# Editing an antibody against a phage tail assembly protein

A surface that mixes hydrophobic side chains, exposed backbone and charged groups poses a chemical problem: a binder must cover the oily parts while replacing the hydrogen bonds that the polar parts made with water. Here that surface belonged to a phage tail assembly protein from Xanthomonadaceae, and the binder was an antibody Fv.

Target sequence: MNRLTVEGTLKHGLTLEGQAQKDFVLREALAEDLFAAEGDASPDRPMTFRSALLARQLVSLGTYTGPFTLAMIGKLRAADITVLMNKQRELDALGEDEQPGSETA

Starting antibody: VH: QVQLVQSGAEVKKPGSSVKVSCKASGGSISKYAYHWVRQAPGQGLEWMGGIVKFFDAADYNQRFKGRVTITADESTSTAYMELSSLRSEDTAVYYCARTVSSNHYGSGFAYWGQGTLVTVSS VL: DIVMTQTPLSLSVTPGQPASISCRSSQSLLYNDRETLLHWYLQKPGQSPQLLIYFASKRFSGVPDRFSGSGSGTDFTLKISRVEAEDVGVYYCMQGTQLPYTFGQGTKLEIK

Here is the predicted structure of the unmutated complex.
Amino acid sequence: MNRLTVEGTLKHGLTLEGQAQKDFVLREALAEDLFAAEGDASPDRPMTFRSALLARQLVSLGTYTGPFTLAMIGKLRAADITVLMNKQRELDALGEDEQPGSETA
Amino acid sequence: QVQLVQSGAEVKKPGSSVKVSCKASGGSISKYAYHWVRQAPGQGLEWMGGIVKFFDAADYNQRFKGRVTITADESTSTAYMELSSLRSEDTAVYYCARTVSSNHYGSGFAYWGQGTLVTVSS
Amino acid sequence: DIVMTQTPLSLSVTPGQPASISCRSSQSLLYNDRETLLHWYLQKPGQSPQLLIYFASKRFSGVPDRFSGSGSGTDFTLKISRVEAEDVGVYYCMQGTQLPYTFGQGTKLEIK
């Protein structure tokens, strides 16, 4: 059915025609996303692997609706990667939790 | 209406490089993805790579690893593809193309340049 | 790489008759449970490719309504309800979900 998603806002984002693009939607990973990310980057390089996985989990950044690539993730500032990786962990935790009254951010 | 006008045909020797230009009229180069596709004589279409100026990011087909560089110049509304270390099998027509949707890298190629024949021979 | 397989590779059609071209992908082309990134192009003799259908079923501006696309997941079809002489050329499907982007091998349509 529909995948679990969270929304967030990057600290810096990117600028398109003078307007900041900061708001994003991130979806939960499926096992197939993990398998595909291993094709893009070695799991022995955890920052690169997690970034490859983020590229597959990003649904949108501002007006950009994908597909995202590892090269595109590599253009974001480090503080923004931290925001995305924190939301990635949030999705992992939500996938494990019993959900009566729980919230996603 | 958007038109993509490419630089003219080139004849090159093996081992040299070629840089093909693709000038976009009637549209902003910064909003759309621009792709490069080649077609060897009598063959099908092969994606070479693309650029999204929004990210200032280019991606490449690994078959061309290290030989292709794709860039864009906003001030002239021109995308470029440079292929180095040319070989006879690089003889092909090279097309630039722009996506249908702004800010969508995989949304289909709505507008195509006229193509640039690059012939690689001794 | 996602492999795109077209059938038939060649097609001869009497003018006015329907035509159907199949494209199959080695993986689902549904992107993030939203749109299907499968596109159809026609390359007429001596010309650049031109977009016919994008997102599996959306007809691009200026494309006659005798062209339609359908399918989901891994199986897609381009249909021409009544083939006209101007429809001759090579038809390609393409996926836009995963790098490298890949095309089918092409289907040549001829008038008999």

Numbering runs sequentially along each chain, and antibody residues are labelled heavy or light. All structures and binding outcomes were computed by a model, not measured. Each design was made from, and compared with, the best so far, called the working design.

## Light Y31G + D33K

In CDR-L1, light Y31 lay against target G66 and P67, and light D33 formed a salt bridge with target R3. This variant was expected to bind more weakly than the starting antibody and was dropped. Glycine kept no steady contact, and lysine only grazed target V59 and T65. Losing the ring, the charge pair or both probably explained the decline.

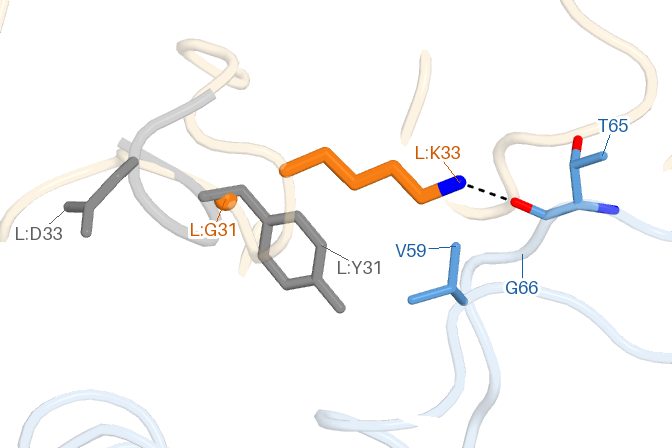
Light D33K + Y31G near target V59, T65 and G66, with the old binder laid onto the new pose (old side chains gray, new orange, target blue). In every panel, a dashed line is a polar contact in that particular model; the text counts only contacts that most of the models share.

## Heavy D59P + light L99K

Heavy D59 in CDR-H2 hydrogen-bonded to target T69, which light L99 in CDR-L3 also touched. Predicted binding worsened greatly, and both edits were discarded. The antibody could not be placed reliably. Proline cannot supply aspartate's hydrogen bond, and lysine puts charge into a nonpolar contact, so either could have been responsible.

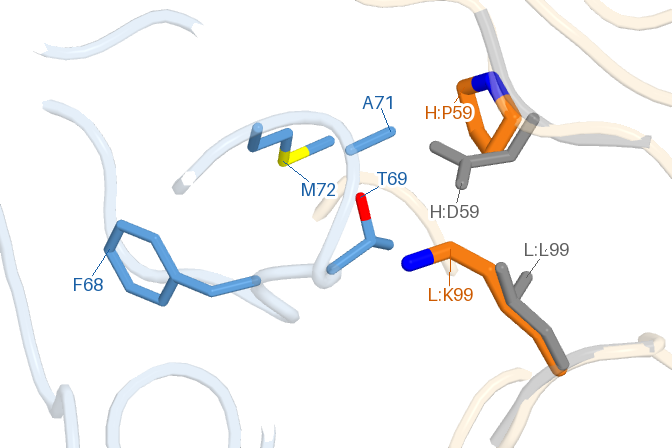
Heavy D59P + light L99K, laid onto the earlier pose, near target F68, T69, A71 and M72.

## Heavy F55H + D59N

Heavy F55 in CDR-H2 nestled among target L14, L61, Y64, F68 and M72, while heavy D59 bonded to target T69. Modelled binding deteriorated sharply, leaving no dependable structure, and the pair was rejected. The smaller, more polar histidine probably suited that hydrophobic pocket poorly, although its effect was not isolated.

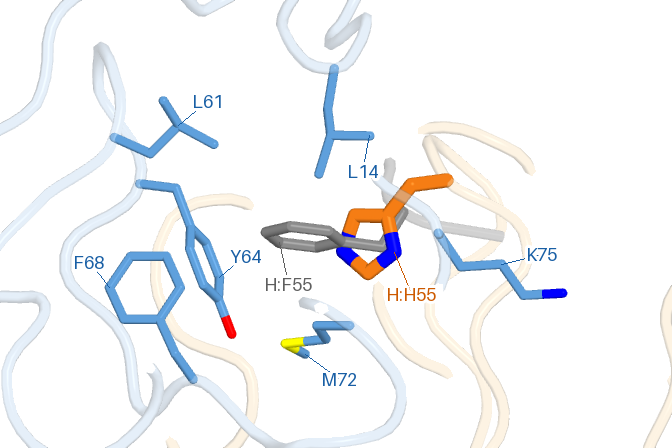
Heavy F55H among target L14, L61, Y64, F68, M72 and K75.

## Heavy N103L + light T97V

Heavy N103 in CDR-H3 shared a backbone hydrogen bond with target T65, and light T97 in CDR-L3 grazed target P67. The variant was a better predicted binder and became the working design.

Leucine kept the backbone bond, added another to target G66, and rested against target L16, T63 and Y64. Valine still only grazed the proline. Light Y31 and Q98 gained hydrogen bonds to target G66 and R56, respectively, while heavy H104 and Y105 lost theirs to target G66. Extra hydrophobic burial was a plausible cause, but neither edit was tested alone.

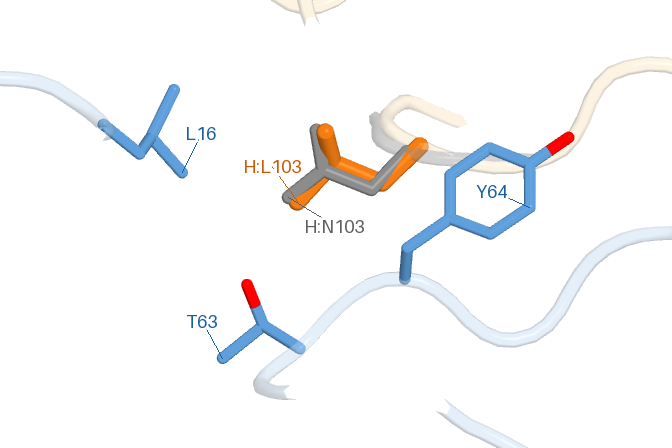
Heavy N103L beside target L16, T63 and Y64.

## Heavy D59S + heavy G106L + light Y31F

Heavy D59 bonded to target T69, heavy G106 in CDR-H3 brushed target P67, and light Y31 covered target G66 and P67, hydrogen-bonding to the glycine's backbone. Calculations indicated that the edits strongly disfavored complex formation, and none was kept. No reliable arrangement emerged. Leucine may have crowded the proline, or the other edits may have cost hydrogen bonds.

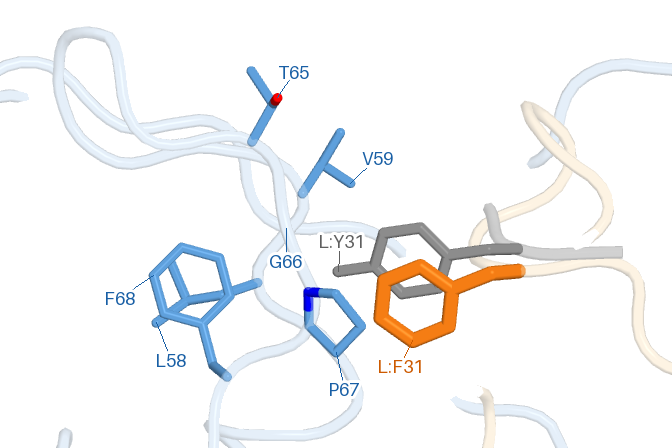
Light Y31F, laid onto the earlier pose, near target L58, V59 and T65 through F68.

## Heavy D56N + heavy L103F + light Y31N

The backbone of heavy D56 in CDR-H2 bonded to target K75, heavy L103 touched target L16, T63 and Y64, and light Y31 covered target G66 and P67. Incorporating the edits was predicted to reduce affinity greatly, so they were dropped. The geometry was uncertain, but phenylalanine may have been too bulky, or asparagine too small to replace a ring.

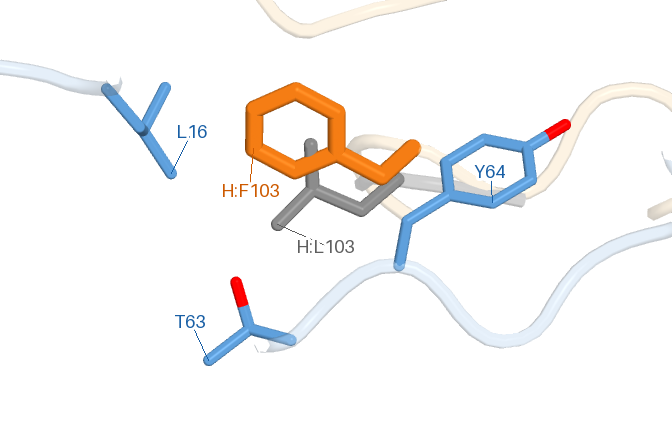
Heavy L103F, laid onto the earlier pose, beside target L16, T63 and Y64.

## Heavy H104L + light R34L

Heavy H104 in CDR-H3 rested on target G66 and P67, and light R34 in CDR-L1 bonded to the backbone of target T65. Expected binding was far weaker than the working design's, and the variant was set aside. It had no trustworthy placement. Leucine side chains cannot hydrogen-bond, which may have mattered beside this exposed backbone.

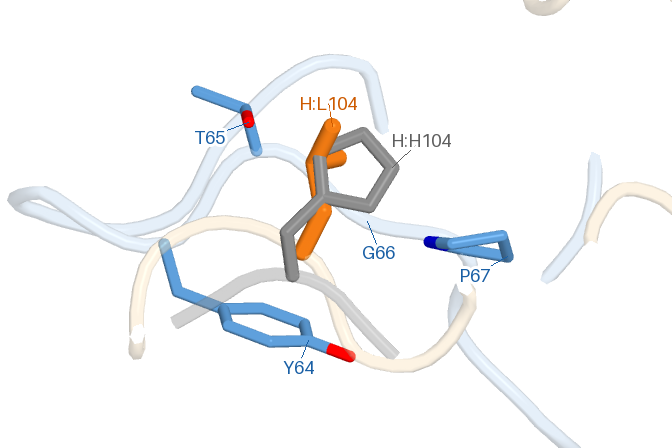
Heavy H104L beside target Y64, T65, G66 and P67.

## Heavy S30K + heavy Y105M + light N32Q

Heavy S30 in CDR-H1 had no steady contact, heavy Y105 in CDR-H3 leaned on target T69 and M72, and light N32 in CDR-L1 hydrogen-bonded to target R27. Predicted binding improved, and all three edits entered the working design.

Lysine reached target L16 and bonded to the backbone of target T15. Methionine retained the contact with target M72 and a backbone bond to target Y64, regaining another to target G66. Glutamine kept hold of target R27 and added bonds to the backbone of target R56 and L58. The longer reach of lysine and glutamine probably helped, though the contributions could not be separated.

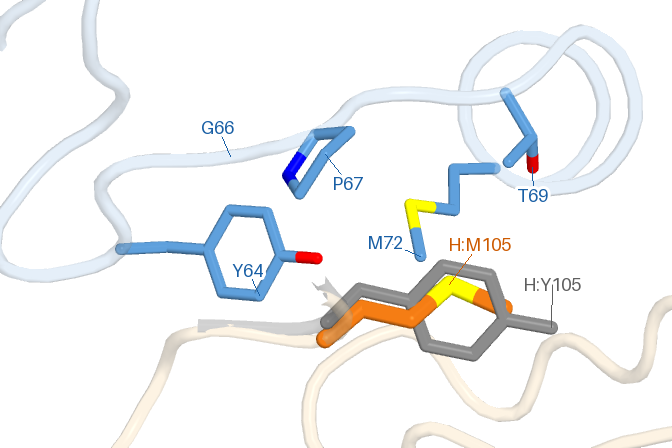
Heavy Y105M near target Y64, G66, P67, T69 and M72.

## Heavy V100P + S101T

Neither original CDR-H3 residue touched the target steadily. Modelled binding deteriorated after these edits, which were discarded. The replacements made no steady contact either, while light L37 lost target P67 and heavy H104 gained target T65. These shifts offered no clear explanation, although proline may have constrained the loop.

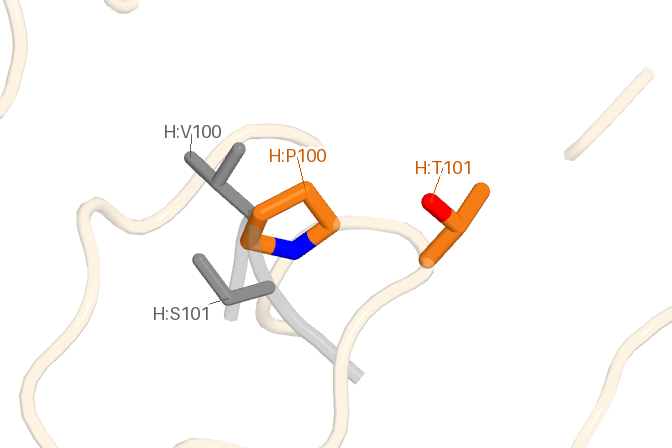
Heavy V100P + S101T, with no target residue close enough to draw.

## Heavy L103S + M105G + G106S

In CDR-H3, heavy L103 touched target L16, T63 and Y64, heavy M105 touched target M72, and heavy G106 grazed target G66 and P67. The variant was predicted to bind about as well as the working design, which stayed in place.

The backbone bonds survived the loss of both large side chains. Heavy S103 added bonds to target T63 and T65, heavy S106 met target P67, and heavy K31 formed a salt bridge with target E17. These gains may have offset the lost packing.

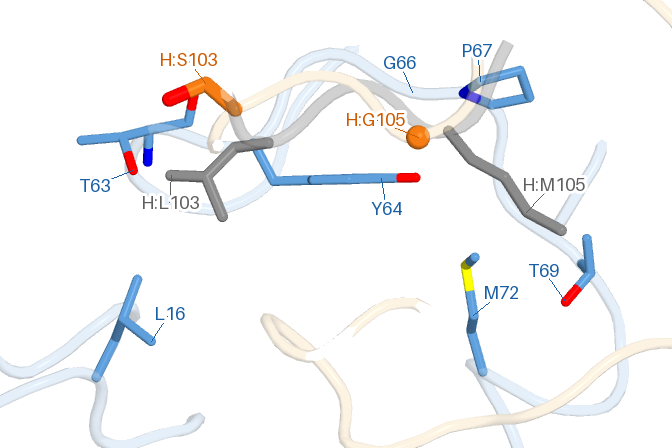
Heavy L103S + M105G near target L16, T63, Y64, G66, P67, T69 and M72.

## Heavy K30M + heavy H104Q + light D33H

Heavy K30 and H104 bonded to the backbone of target T15 and G66, respectively, and light D33 paired with target R3. Calculations indicated that the edits strongly disfavored association, and they were rejected. Methionine and glutamine only skimmed the target, while histidine hydrogen-bonded to target R3 without a salt bridge. Weakening several polar links together was the likely cost.

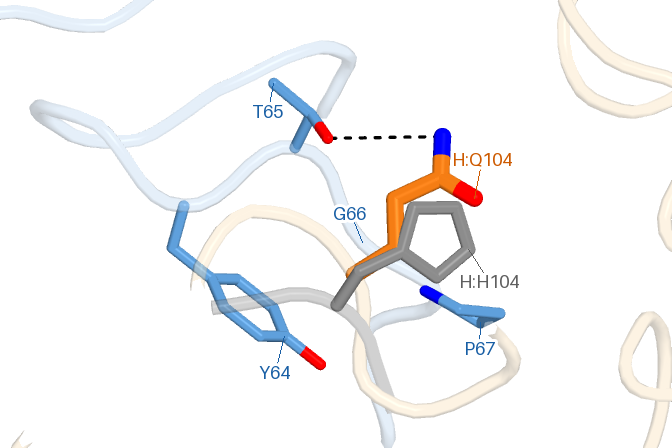
Heavy H104Q beside target Y64, T65, G66 and P67.

## Heavy K31R + heavy M105W + light R34W

Heavy K31 in CDR-H1 brushed target L16 and E17, heavy M105 touched target M72, and light R34 bonded to the backbone of target V59 and T65. The edits were predicted to cut affinity sharply and were not retained.

Arginine gained a salt bridge with target E17, and heavy W105 touched target T69 and M72 but lost a backbone bond to target Y64. Light W34 made neither of its predecessor's bonds. Those losses, with reduced packing nearby, apparently outweighed the gains.

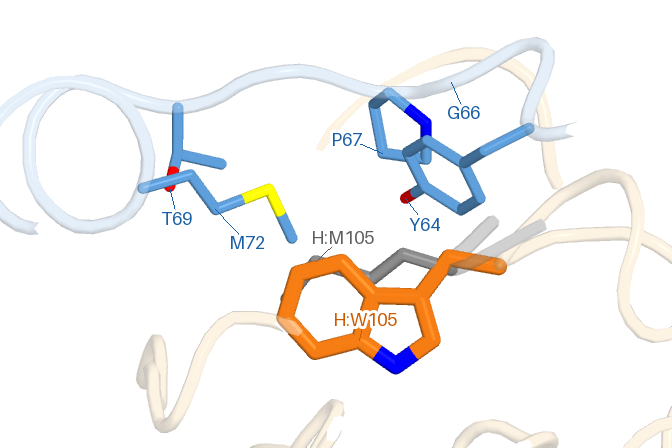
Heavy M105W near target Y64, G66, P67, T69 and M72.

## Heavy F55K + heavy H104K + light R34D

Heavy F55 filled the hydrophobic pocket, while heavy H104 and light R34 bonded to target backbone at G66 and at V59 and T65, respectively. Binding was expected to be far weaker, and the variant was dropped. No convincing complex emerged. Burying lysine, or bringing aspartate near backbone carbonyls, could each have been costly.

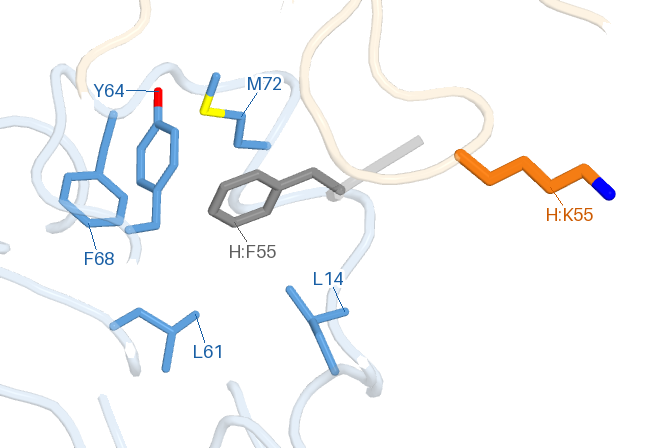
Heavy F55K, laid onto the earlier pose, among target L14, L61, Y64, F68 and M72.

## Heavy A110G + light G96S

Heavy A110 in CDR-H3 had no steady target contact, and light G96 in CDR-L3 grazed target P67. Computed binding improved, making this the working design.

Neither new residue gained a contact. Elsewhere, heavy K31 met target L16, heavy H104 met target T65, and light Y31 regained its bond to target G66. However, heavy H104 and M105 lost their bonds to that glycine, and heavy F55 lost target L61. The contacts did not explain the gain, which may have reflected a subtle loop adjustment.

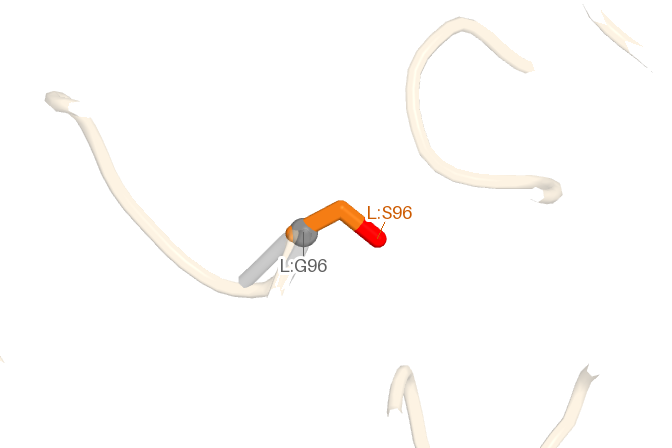
Light G96S, with no target residue close enough to draw.

## Heavy F55E + light Y31F

Heavy F55 sat among target L14, Y64, F68 and M72, and light Y31 bonded to the backbone of target G66. Modelled binding deteriorated greatly, and the edits were discarded. Glutamate gave up the pocket contacts for target T15 and K75, while phenylalanine kept tyrosine's packing without its hydrogen bond. The lost pocket contacts were a likely cause, though the missing hydroxyl may have contributed.

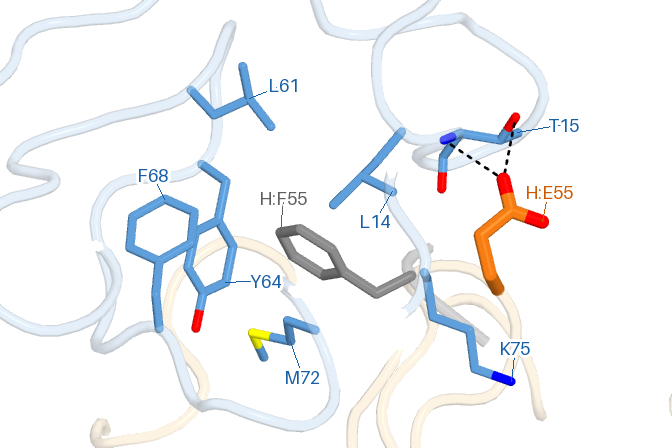
Heavy F55E near target L14, T15, L61, Y64, F68, M72 and K75.

## Heavy K30W + light Y31G

Heavy K30 engaged target T15 and L16, and light Y31 covered target G66 and P67. The variant was a far worse predicted binder and was rejected. Tryptophan merely brushed target L16, and glycine made no steady contact. Each position lost both packing and a hydrogen bond to target backbone, which probably accounted for the decline.

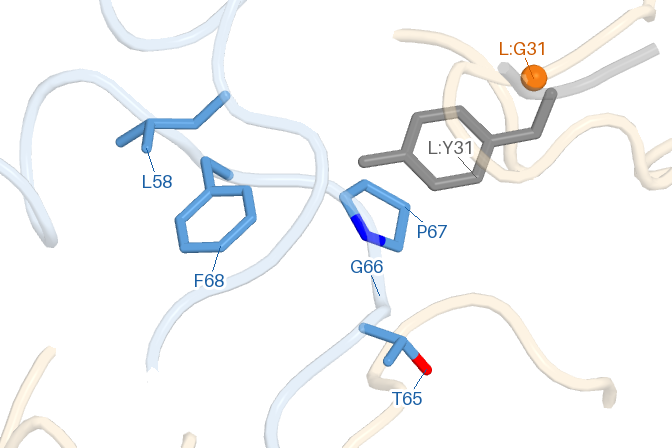
Light Y31G near target L58, T65, G66, P67 and F68.

## Heavy F54I + light Q32N

Heavy F54 in CDR-H2 spanned target L14, L16, Q21 and Y64, while light Q32 engaged target R27, R56, L58 and V59. Calculations indicated that the edits strongly disfavored complex formation, and neither was kept. Isoleucine retained only target L16, and asparagine only the bond to target R27. Both replacements seemed too short to span their sites.

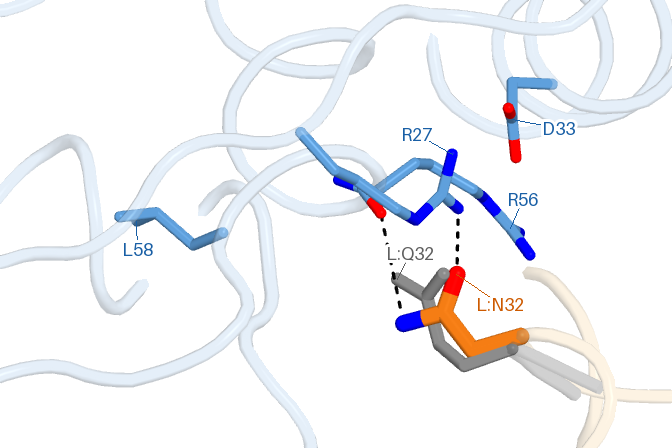
Light Q32N near target R27, D33, R56 and L58, with the old binder laid onto the new pose.

## Heavy F55Q + light R34M

Heavy F55 occupied the hydrophobic pocket, and light R34 bonded to the backbone of target T65. Incorporating the edits was predicted to reduce affinity greatly, so the working design stood. The complex could not be modelled with confidence. A polar amide in the pocket and a nonpolar side chain beside backbone were both plausible mismatches.

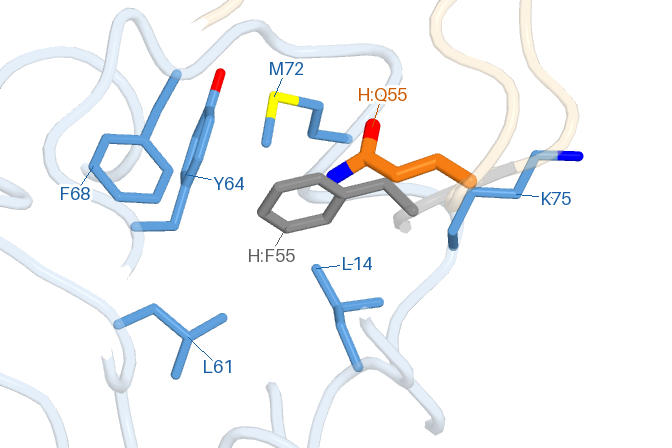
Heavy F55Q among target L14, L61, Y64, F68, M72 and K75.

## The resulting antibody and the target's preferences

The best design carried heavy S30K + N103L + Y105M + A110G and light N32Q + G96S + T97V. It was predicted to bind far better than the starting antibody, with a confidently modelled interface.

Final sequence: VH: QVQLVQSGAEVKKPGSSVKVSCKASGGSIKKYAYHWVRQAPGQGLEWMGGIVKFFDAADYNQRFKGRVTITADESTSTAYMELSSLRSEDTAVYYCARTVSSLHMGSGFGYWGQGTLVTVSS VL: DIVMTQTPLSLSVTPGQPASISCRSSQSLLYQDRETLLHWYLQKPGQSPQLLIYFASKRFSGVPDRFSGSGSGTDFTLKISRVEAEDVGVYYCMQSVQLPYTFGQGTKLEIK

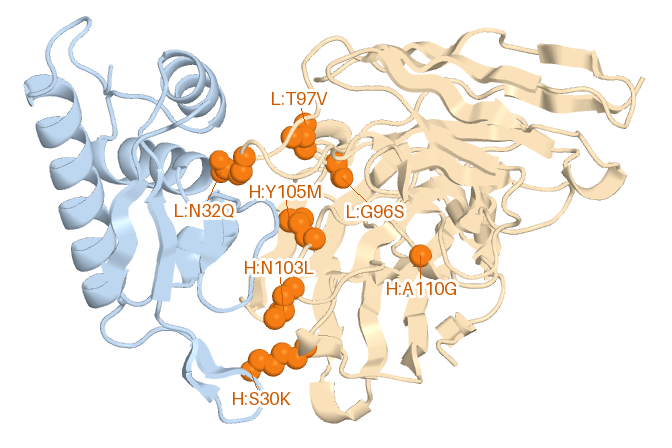
The whole final complex, with the target pale blue, the antibody pale orange and side chains that differ from the start as orange spheres.

The predictions favored an aromatic core, with heavy F54 and F55 covering target L14, L16, Y64, F68 and M72. Beside it, they favored CDR-H3 backbone bonds to the loop around target Y64 and T65. Leucine and methionine suited heavy 103 and 105, although a variant with small residues there and intact backbone bonds fared comparably.

Around this core, the favored designs placed tyrosine at light 31 over target G66 and P67, and aspartates at light 33 and heavy 59 against target R3 and T69, respectively. They kept histidine at heavy 104 and reached target backbone with long hydrogen-bond donors: heavy K30, light Q32 and light R34.

Because edits always came in groups, these preferences remained inferences. The predictions argued most consistently against polar or charged replacements for heavy F55, removing the ring at light 31, and giving up the arginine at light 34.